Nanobody edits against a Bacillota HEPN domain protein

Target, a HEPN domain protein from Bacillota: MDLASAEHLLNMHPTPMEVICYHCQQSAEKYLKSYLVLRGKNPPKTHDLDELCKLCSETHDGFGKVADHCSDLTAYGVQTRYPMGLTLEERDTSQALNGARAIREFILALAAELAG

Starting nanobody, numbered sequentially along the chain: QVQLVETGGGLVQAGGSLRLSCAASGRPISEFYMAWFRQAPGTEREFVALIFLLGGSVYADSVKGRFVISRDNDKNMAYLQMNSLKSEDTAIYYCGALKSGVSLGTDLVAEALYWGQGTQVTVSS

Computed backbone of the complex, before any changes:
């Protein structure tokens, strides 16, 4: 849902880059929390994807592949506008989308392994 | 512990360019967001640019399109390419290292964990 929203927003002009990156962070957060629930853990109330990634790593060795994505996505966490006059670049939206997609695909693959 | 040393400042004509370098030691910069800040006389230190772990970047509105932040993790260096310089860009420029994942909505000056000593940039008209 969040990732689909981010992909739809790419077609808007002017491109709402901050909102896109926010939805990417939200998507990644939800997938990481879903994985913790799948493994029988109670996910903490946090937007810190580094924290969530470390918890996920306790049950699977492969989370190193997404760790830097988790860190960078955390920066977008709780705001869709930045009050300090900051400007994102188009590369920021591309990297946020790539990160959210990578986390989604990794979590879905792990969920499939557990179901099989 | 991280030590940061800025170089590349100097006197330049308006419209000119400078490239600032920030050499880090102690820990790999791959662990940090790297950022540039500046302080003009009589003002508070202000954010200029930040580069994320994977190369995305954010800029203050006043420098967007003119400045480019970059990093070279293999050399443990961060850079600020400053083009189309204006007299308003005159300041001491500081390199800072911030914890990865720090929220962009926070006071980034207050969040910096390590600072360089600064390098003077003076833009003459």
């Amino acid at each position: 849902m969040d990732l689909a929203s981010a992909e739809h927003l790419l077609n808007m002009h002017p491109t709402p880059m901050e909102v896109i990156c926010y939805h990417c962070q939200q998507s990644a957060e939800k997938y990481l929390k879903s994985y913790l629930v799948l493994r029988g853990k109670n996910p903490p109330k946090t937007h810190d994807l580094d924290e969530l990634c470390k918890l996920c790593s306790e049950t699977h060795d492969g989370f190193g592949k997404v760790a830097d994505h988790c860190s960078d996505l955390t920066a977008y966490g709780v705001q869709t506008r930045y009050p300090m006059g900051l400007t994102l670049e188009e590369r920021d939206t591309s990297q946020a989308l790539n990160g959210a997609r990578a986390i989604r695909e990794f979590i879905l693959a792990l969920a499939a392994e557990l179901a099989g | 512990q991280v030590q940061l040393v800025e170089t590349g400042g100097g006197l330049v004509q308006a419209g000119g360019s400078l490239r600032l370098s920030c050499a880090a030691s102690g820990r790999p910069i791959s662990e940090f967001y790297m950022a540039w800040f500046r302080q003009a006389p009589g003002t508070e230190r202000e954010f200029v640019a930040l580069i994320f772990l994977l190369g995305g970047s954010v800029y203050a509105d006043s420098v967007k399109g003119r400045f480019v932040i970059s990093r070279d993790n293999d050399k443990n260096m961060a850079y600020l390419q400053m083009n189309s310089l204006k007299s308003e860009d005159t300041a001491i420029y500081y390199c800072g290292a911030l914890k990865s994942g720090v929220s962009l909505g926070t006071d980034l000056v207050a969040e910096a964990l390590y600072w360089g000593q600064g390098t003077q940039v003076t833009v003459s008209s």

All structures and effects were computed, not measured, and rest on how a predictive model rated each interface.

1. The first mutant was G55R+V102T. Binder G55 had only grazed target R91 and Q95, and V102 target A75. Predicted affinity fell sharply, and the starting design remained the parent sequence. No reliable pose emerged, so contacts could not explain the loss.

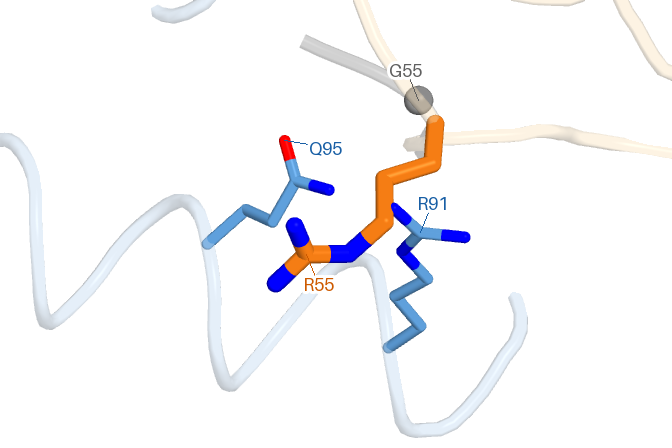
G55R overlaid on the earlier pose near target R91 and Q95, with the old side chain gray, the new one orange and target residues blue. Each close-up shows one of several predicted models, with close polar atoms joined by dashes; the text goes by what most predictions agree on, which may be fewer bonds.

2. In L54F+G101A, binder L54 had rested against target D68 and H69, its backbone hydrogen-bonding to D72 and Q95, while G101 skimmed S71, T74 and A75. The pair was predicted to be strongly deleterious and was dropped. The binder's placement was uncertain; either larger residue may have crowded the interface.

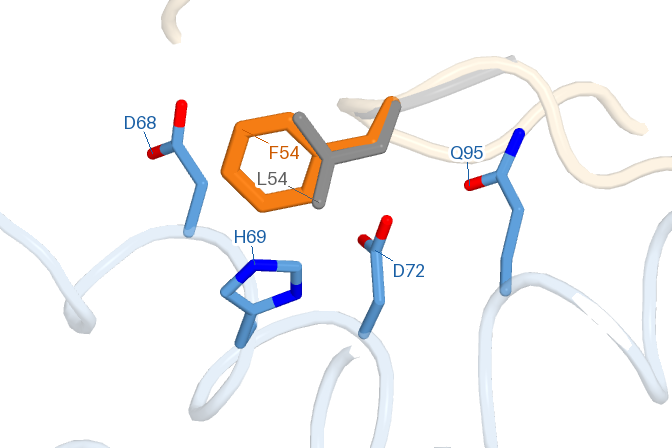
L54F overlaid on the earlier pose near target D68, H69, D72 and Q95.

3. G55H+V102S revisited the binder positions beside target R91, Q95 and A75. It was expected to hurt badly and was not kept. Again there was no dependable pose. Losing glycine's compactness or valine's hydrophobicity could account for both this mutant and mutant 1.

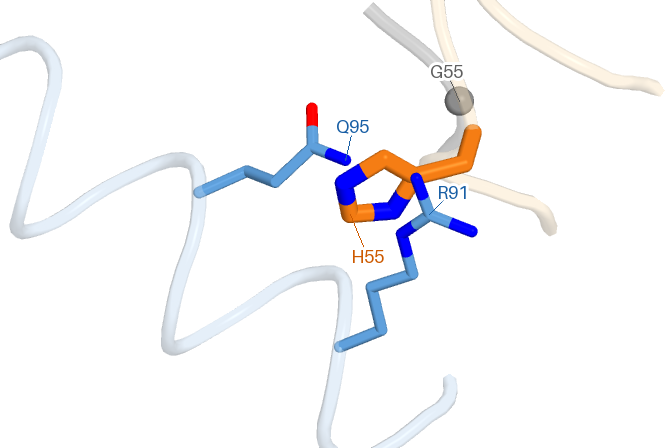
G55H overlaid on the earlier pose near target R91 and Q95.

4. S100R+L104W changed CDR3. Binder S100 had lightly touched target D50 and S71, while L104 lay against Y76 and Y82 and shared a backbone hydrogen bond with A75. Predicted affinity rose, and this became the parent sequence. R100 formed a salt bridge with target D68 and hydrogen bonds to S71 and the A67 backbone. W104 kept the backbone bond and spread over target E18, Y76, V78, P83, L86 and L88, although binder V58 and K64 lost contact with L88. Either charge pairing or added burial could have helped.

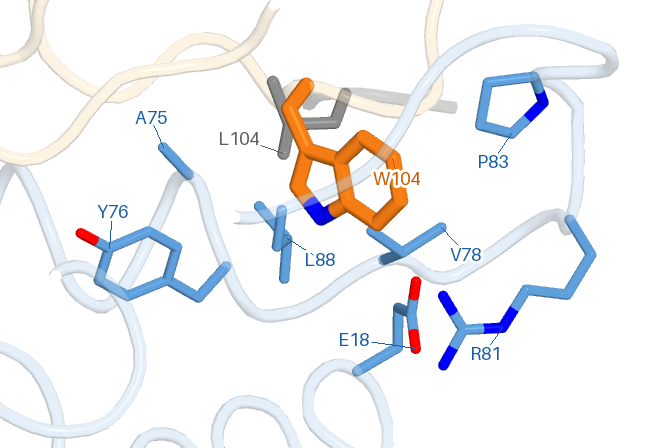
L104W among target E18, Y76, V78, P83 and L88.

5. S57R+Y59F changed CDR2, where the backbone of binder S57 had hydrogen-bonded to target D92 and Y59 lay against E89. The mutant was predicted to improve binding and was carried forward. R57 kept the D92 bond and leaned on target R91 despite their like charges. F59 stayed against E89 and made a backbone hydrogen bond with T87. The acidic neighbors may have accommodated arginine, but neither edit was tested alone.

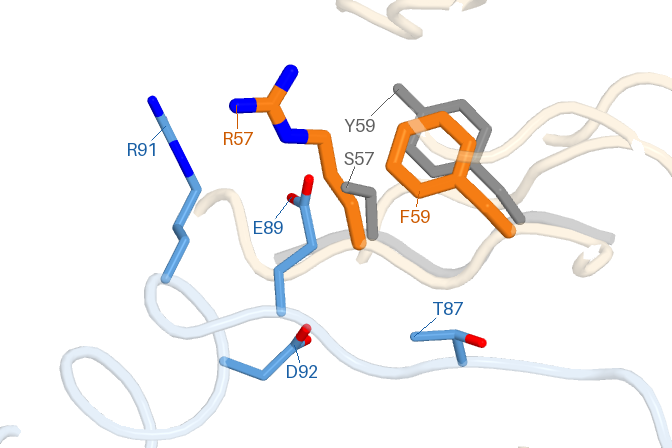
S57R+Y59F beside target T87, E89, R91 and D92.

6. In L53R+V102Y, binder L53 had packed against target D68 and D72, with a backbone hydrogen bond to D72, and V102 had brushed A75. The edits were predicted to destabilize the complex severely and were discarded. Without a trustworthy pose the cause was unclear, but nearby acids did not guarantee a gain from adding arginine.

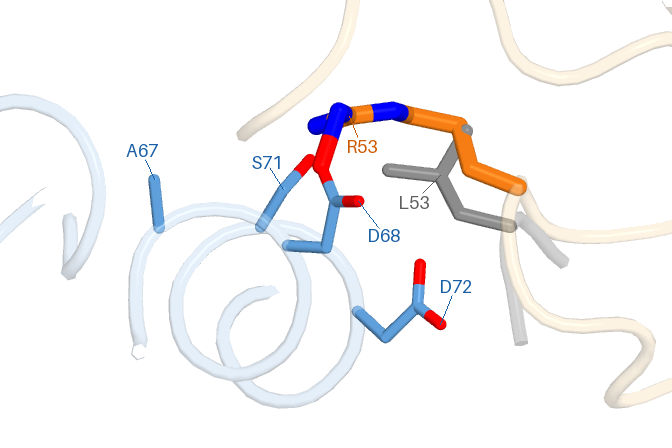
L53R near target A67, D68, S71 and D72.

7. G101R+T106V replaced a binder glycine that skirted target D50, S71, T74 and A75, and a threonine with no persistent contact. Predicted affinity dropped steeply, so the parent sequence stood. R101 formed a salt bridge with target D48, and V106 stayed clear. However, binder Y33 and L53 lost packing on D72, and R100 on D68, suggesting that accommodating R101 loosened the central contacts.

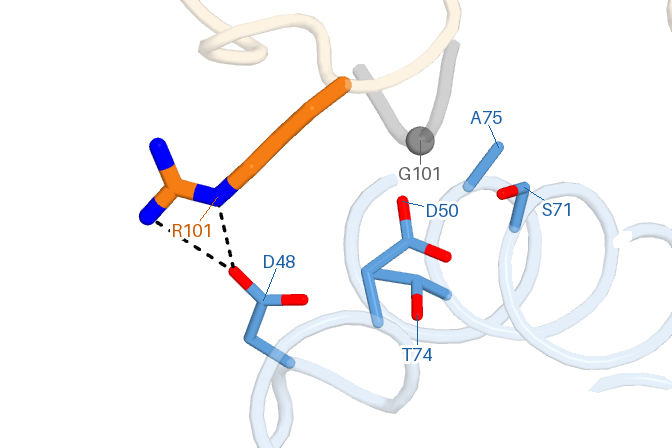
G101R near target D48, D50, S71, T74 and A75.

8. F52L+W104L shrank one side chain and reverted another. Binder F52 had covered target D72, A75 and Y76; W104 had contacted E18, Y76, L86 and L88 and bonded to the A75 backbone. This was predicted to be beneficial and became the parent sequence. L52 retained D72 and Y76, L104 settled against A75, Y76 and Y82, and binder V58 regained target L88. Two leucines may have fitted around Y76 better than two aromatics. The reversion also suggested that R100 contributed to the gain in mutant 4.

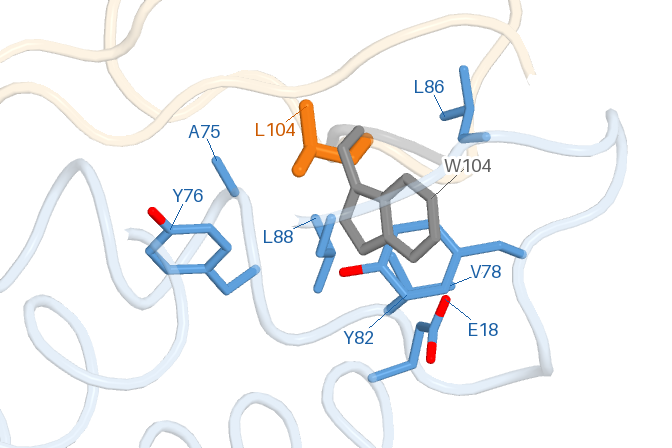
W104L among target A75, Y76, Y82, L86 and L88.

9. Before R57I+L104R, binder R57 had a salt bridge with target E89 in the parent's model, and L104 contacted A75, Y76 and Y82. The mutant was expected to hurt greatly and was set aside. I57 lay against target R91 without the bridge, while R104 left both tyrosines for L88. Both backbone bonds survived, so lost charge pairing and a charge on a hydrophobic patch were plausible causes.

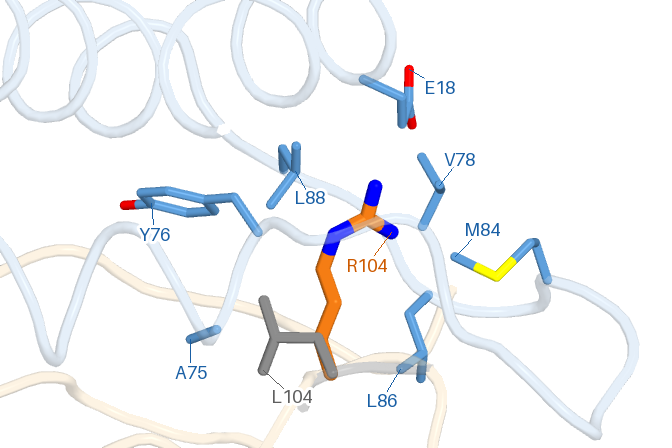
L104R near target A75, Y76, V78, L86 and L88.

10. L104F+G105V altered the binder leucine on target A75, Y76 and Y82, and the glycine that grazed V78 and P83. Predicted affinity fell, and the mutant was not adopted. F104 kept the same packing partners and V105 met target P83, but the backbone bond to A75 disappeared, as did binder K64's bond to L88. The extra bulk may have nudged the loop out of register.

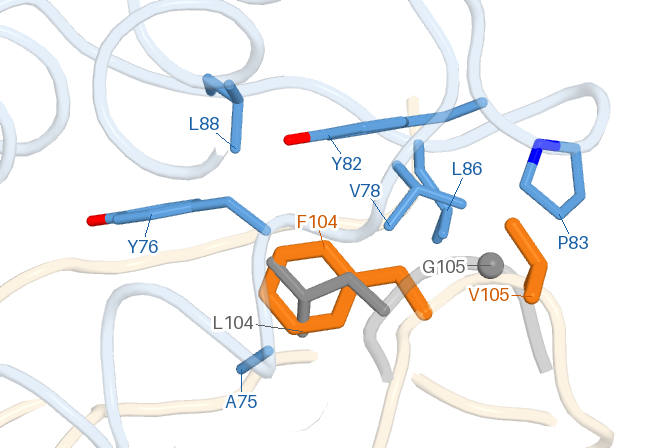
L104F+G105V beside target A75, Y76, Y82 and P83.

11. In F59N+V102P, binder F59 had rested on target E89 with a backbone bond to T87, and V102 had scarcely reached A75. The pair was predicted to impair binding heavily and was dropped. N59 kept the T87 bond and traded packing for a hydrogen bond to E89; P102 only brushed T74 and A75. An exposed hydrogen bond may have been a poor substitute for the ring, or proline may have strained CDR3.

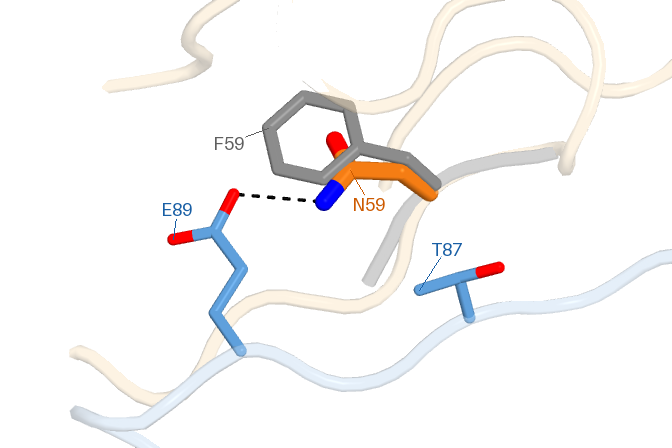
F59N beside target T87 and E89.

12. Y33R+G55D came next. Binder Y33 had packed on target D72 and A75 and hydrogen-bonded to D72 and the S71 and D72 backbones; G55 had grazed R91. Predicted affinity fell sharply, leaving the parent sequence unchanged. R33 kept S71 and A75 but lost D72, and binder L52 left Y76. The new backbone bond from D55 to target R91 apparently could not compensate.

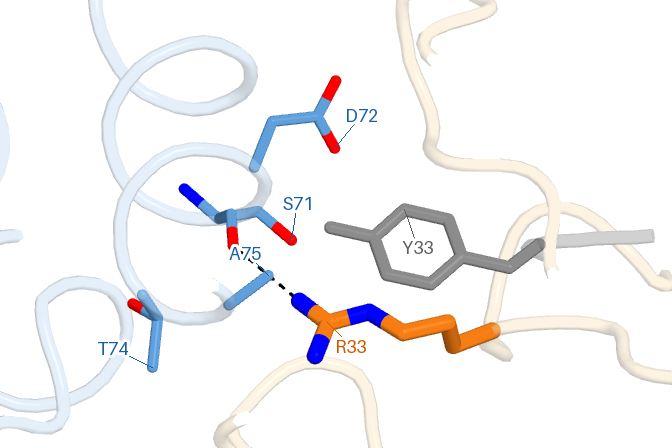
Y33R near target S71, D72, T74 and A75.

13. L53Q+L54F replaced the binder leucines that covered target D68, H69 and D72 and bonded through their backbones to D72 and Q95. It was predicted to be highly deleterious and was discarded. The pose shifted: Q53 hardly reached target D72, F54 moved onto D72, R91, D92 and Q95, and binder Y33 lost its hydrogen bonds. New bonds formed elsewhere, but the leucines seemed important for seating the binder.

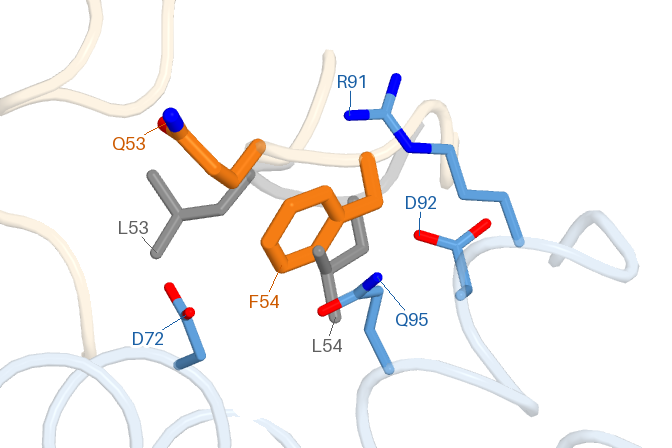
L53Q+L54F near target D72, R91, D92 and Q95, with the old binder overlaid on the new pose.

14. In L52Y+S103I, binder L52 had contacted target D72 and Y76, and S103 had skimmed A75 and V78. The edits were predicted to destabilize the complex markedly and were not kept. Y52 added target A75 and I103 met V78, but binder Y33 lost A75, and V58 and K64 lost L88. The larger residues may have displaced their neighbors.

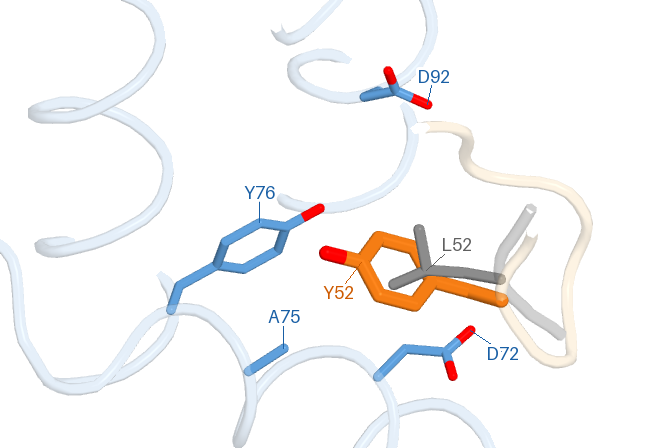
L52Y beside target D72, A75, Y76 and D92.

15. R57L+L104S removed the binder arginine paired with target E89 and the leucine on A75, Y76 and Y82. It was expected to hurt severely, and the parent sequence was retained. L57 lay against target E89 and R91 with no salt bridge. S104 hydrogen-bonded to the A75 backbone but left the tyrosines. As in mutant 9, either loss could have been responsible.

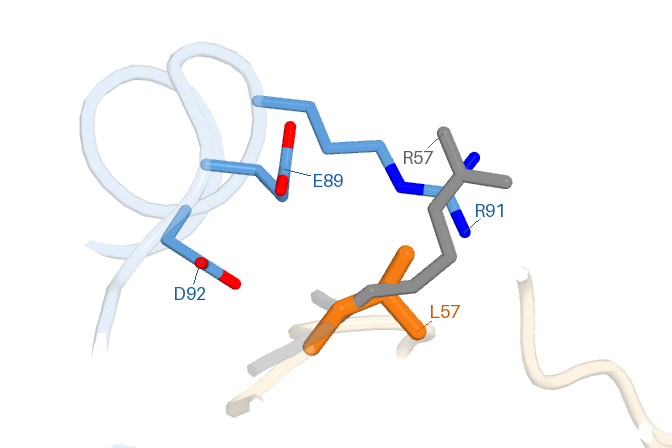
R57L beside target E89, R91 and D92.

16. L52R+L53M changed the binder leucines lying across target D68, D72 and Y76. Predicted affinity declined steeply, and the mutant was dropped. M53 reproduced leucine's contacts, whereas R52 exchanged packing for a hydrogen bond to target Y76 and a salt bridge with D92. Binder V58 and F59 lost packing on L88 and E89. Placing a charge at position 52 seemed the likelier cause.

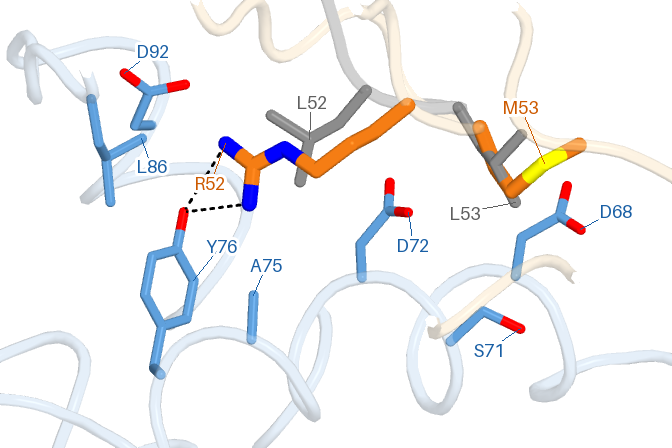
L52R+L53M near target D68, D72, Y76 and D92.

17. F59Y+G101S added a hydroxyl to the binder ring on target E89, beside the T87 backbone bond, and replaced the glycine skimming D50, S71, T74 and A75. The pair was predicted to impair binding greatly and was not adopted. Y59 matched phenylalanine's contacts. S101 hydrogen-bonded to target D48, while binder Y33 lost its hydrogen bonds to D72. As in mutant 7, a side chain at 101 probably disturbed the center of the interface.

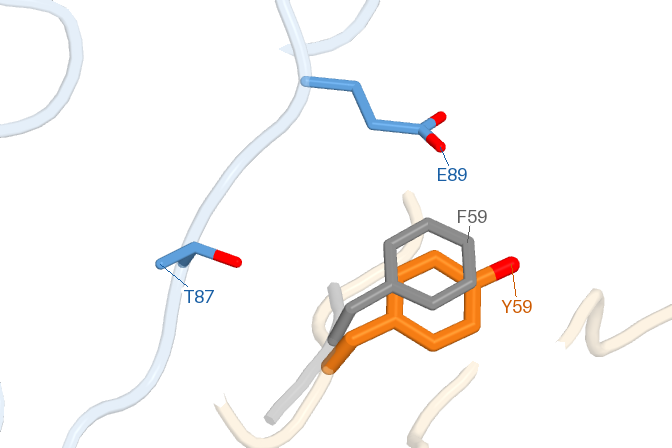
F59Y beside target T87 and E89.

Mutant 8 was the best overall, with a confidently modelled interface and a large predicted gain over the start. It carried F52L+S57R+Y59F+S100R: QVQLVETGGGLVQAGGSLRLSCAASGRPISEFYMAWFRQAPGTEREFVALILLLGGRVFADSVKGRFVISRDNDKNMAYLQMNSLKSEDTAIYYCGALKRGVSLGTDLVAEALYWGQGTQVTVSS

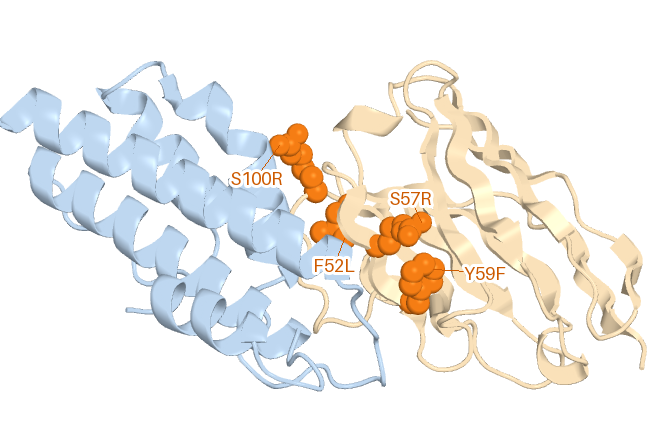
The final complex, with the target pale blue, the binder pale orange and side chains differing from the start as orange spheres.

The predictions favored a binder centered on target D72, with tyrosine at binder position 33 supplying hydrogen bonds and leucines at 52, 53 and 54 covering target D68, H69, D72 and Y76. Leucine at binder 104 suited the hydrophobic patch of target A75, Y76 and Y82. Arginines were favored at binder 100 and 57, within reach of target D68 and E89. Binder F47, V58, F59, D61 and K64 held the target's G85–E89 loop through packing and hydrogen bonds, with an aromatic ring preferred at 59.

The predictions disfavored replacing binder G55, G101 or V102, placing polar or charged residues at 52, 53 or 104, and adding bulk at 54, 103 or 105. Because edits came in pairs, these single-position preferences remained inferences. New salt bridges or hydrogen bonds did not raise predicted affinity when contacts with target D72 or Y76 were given up.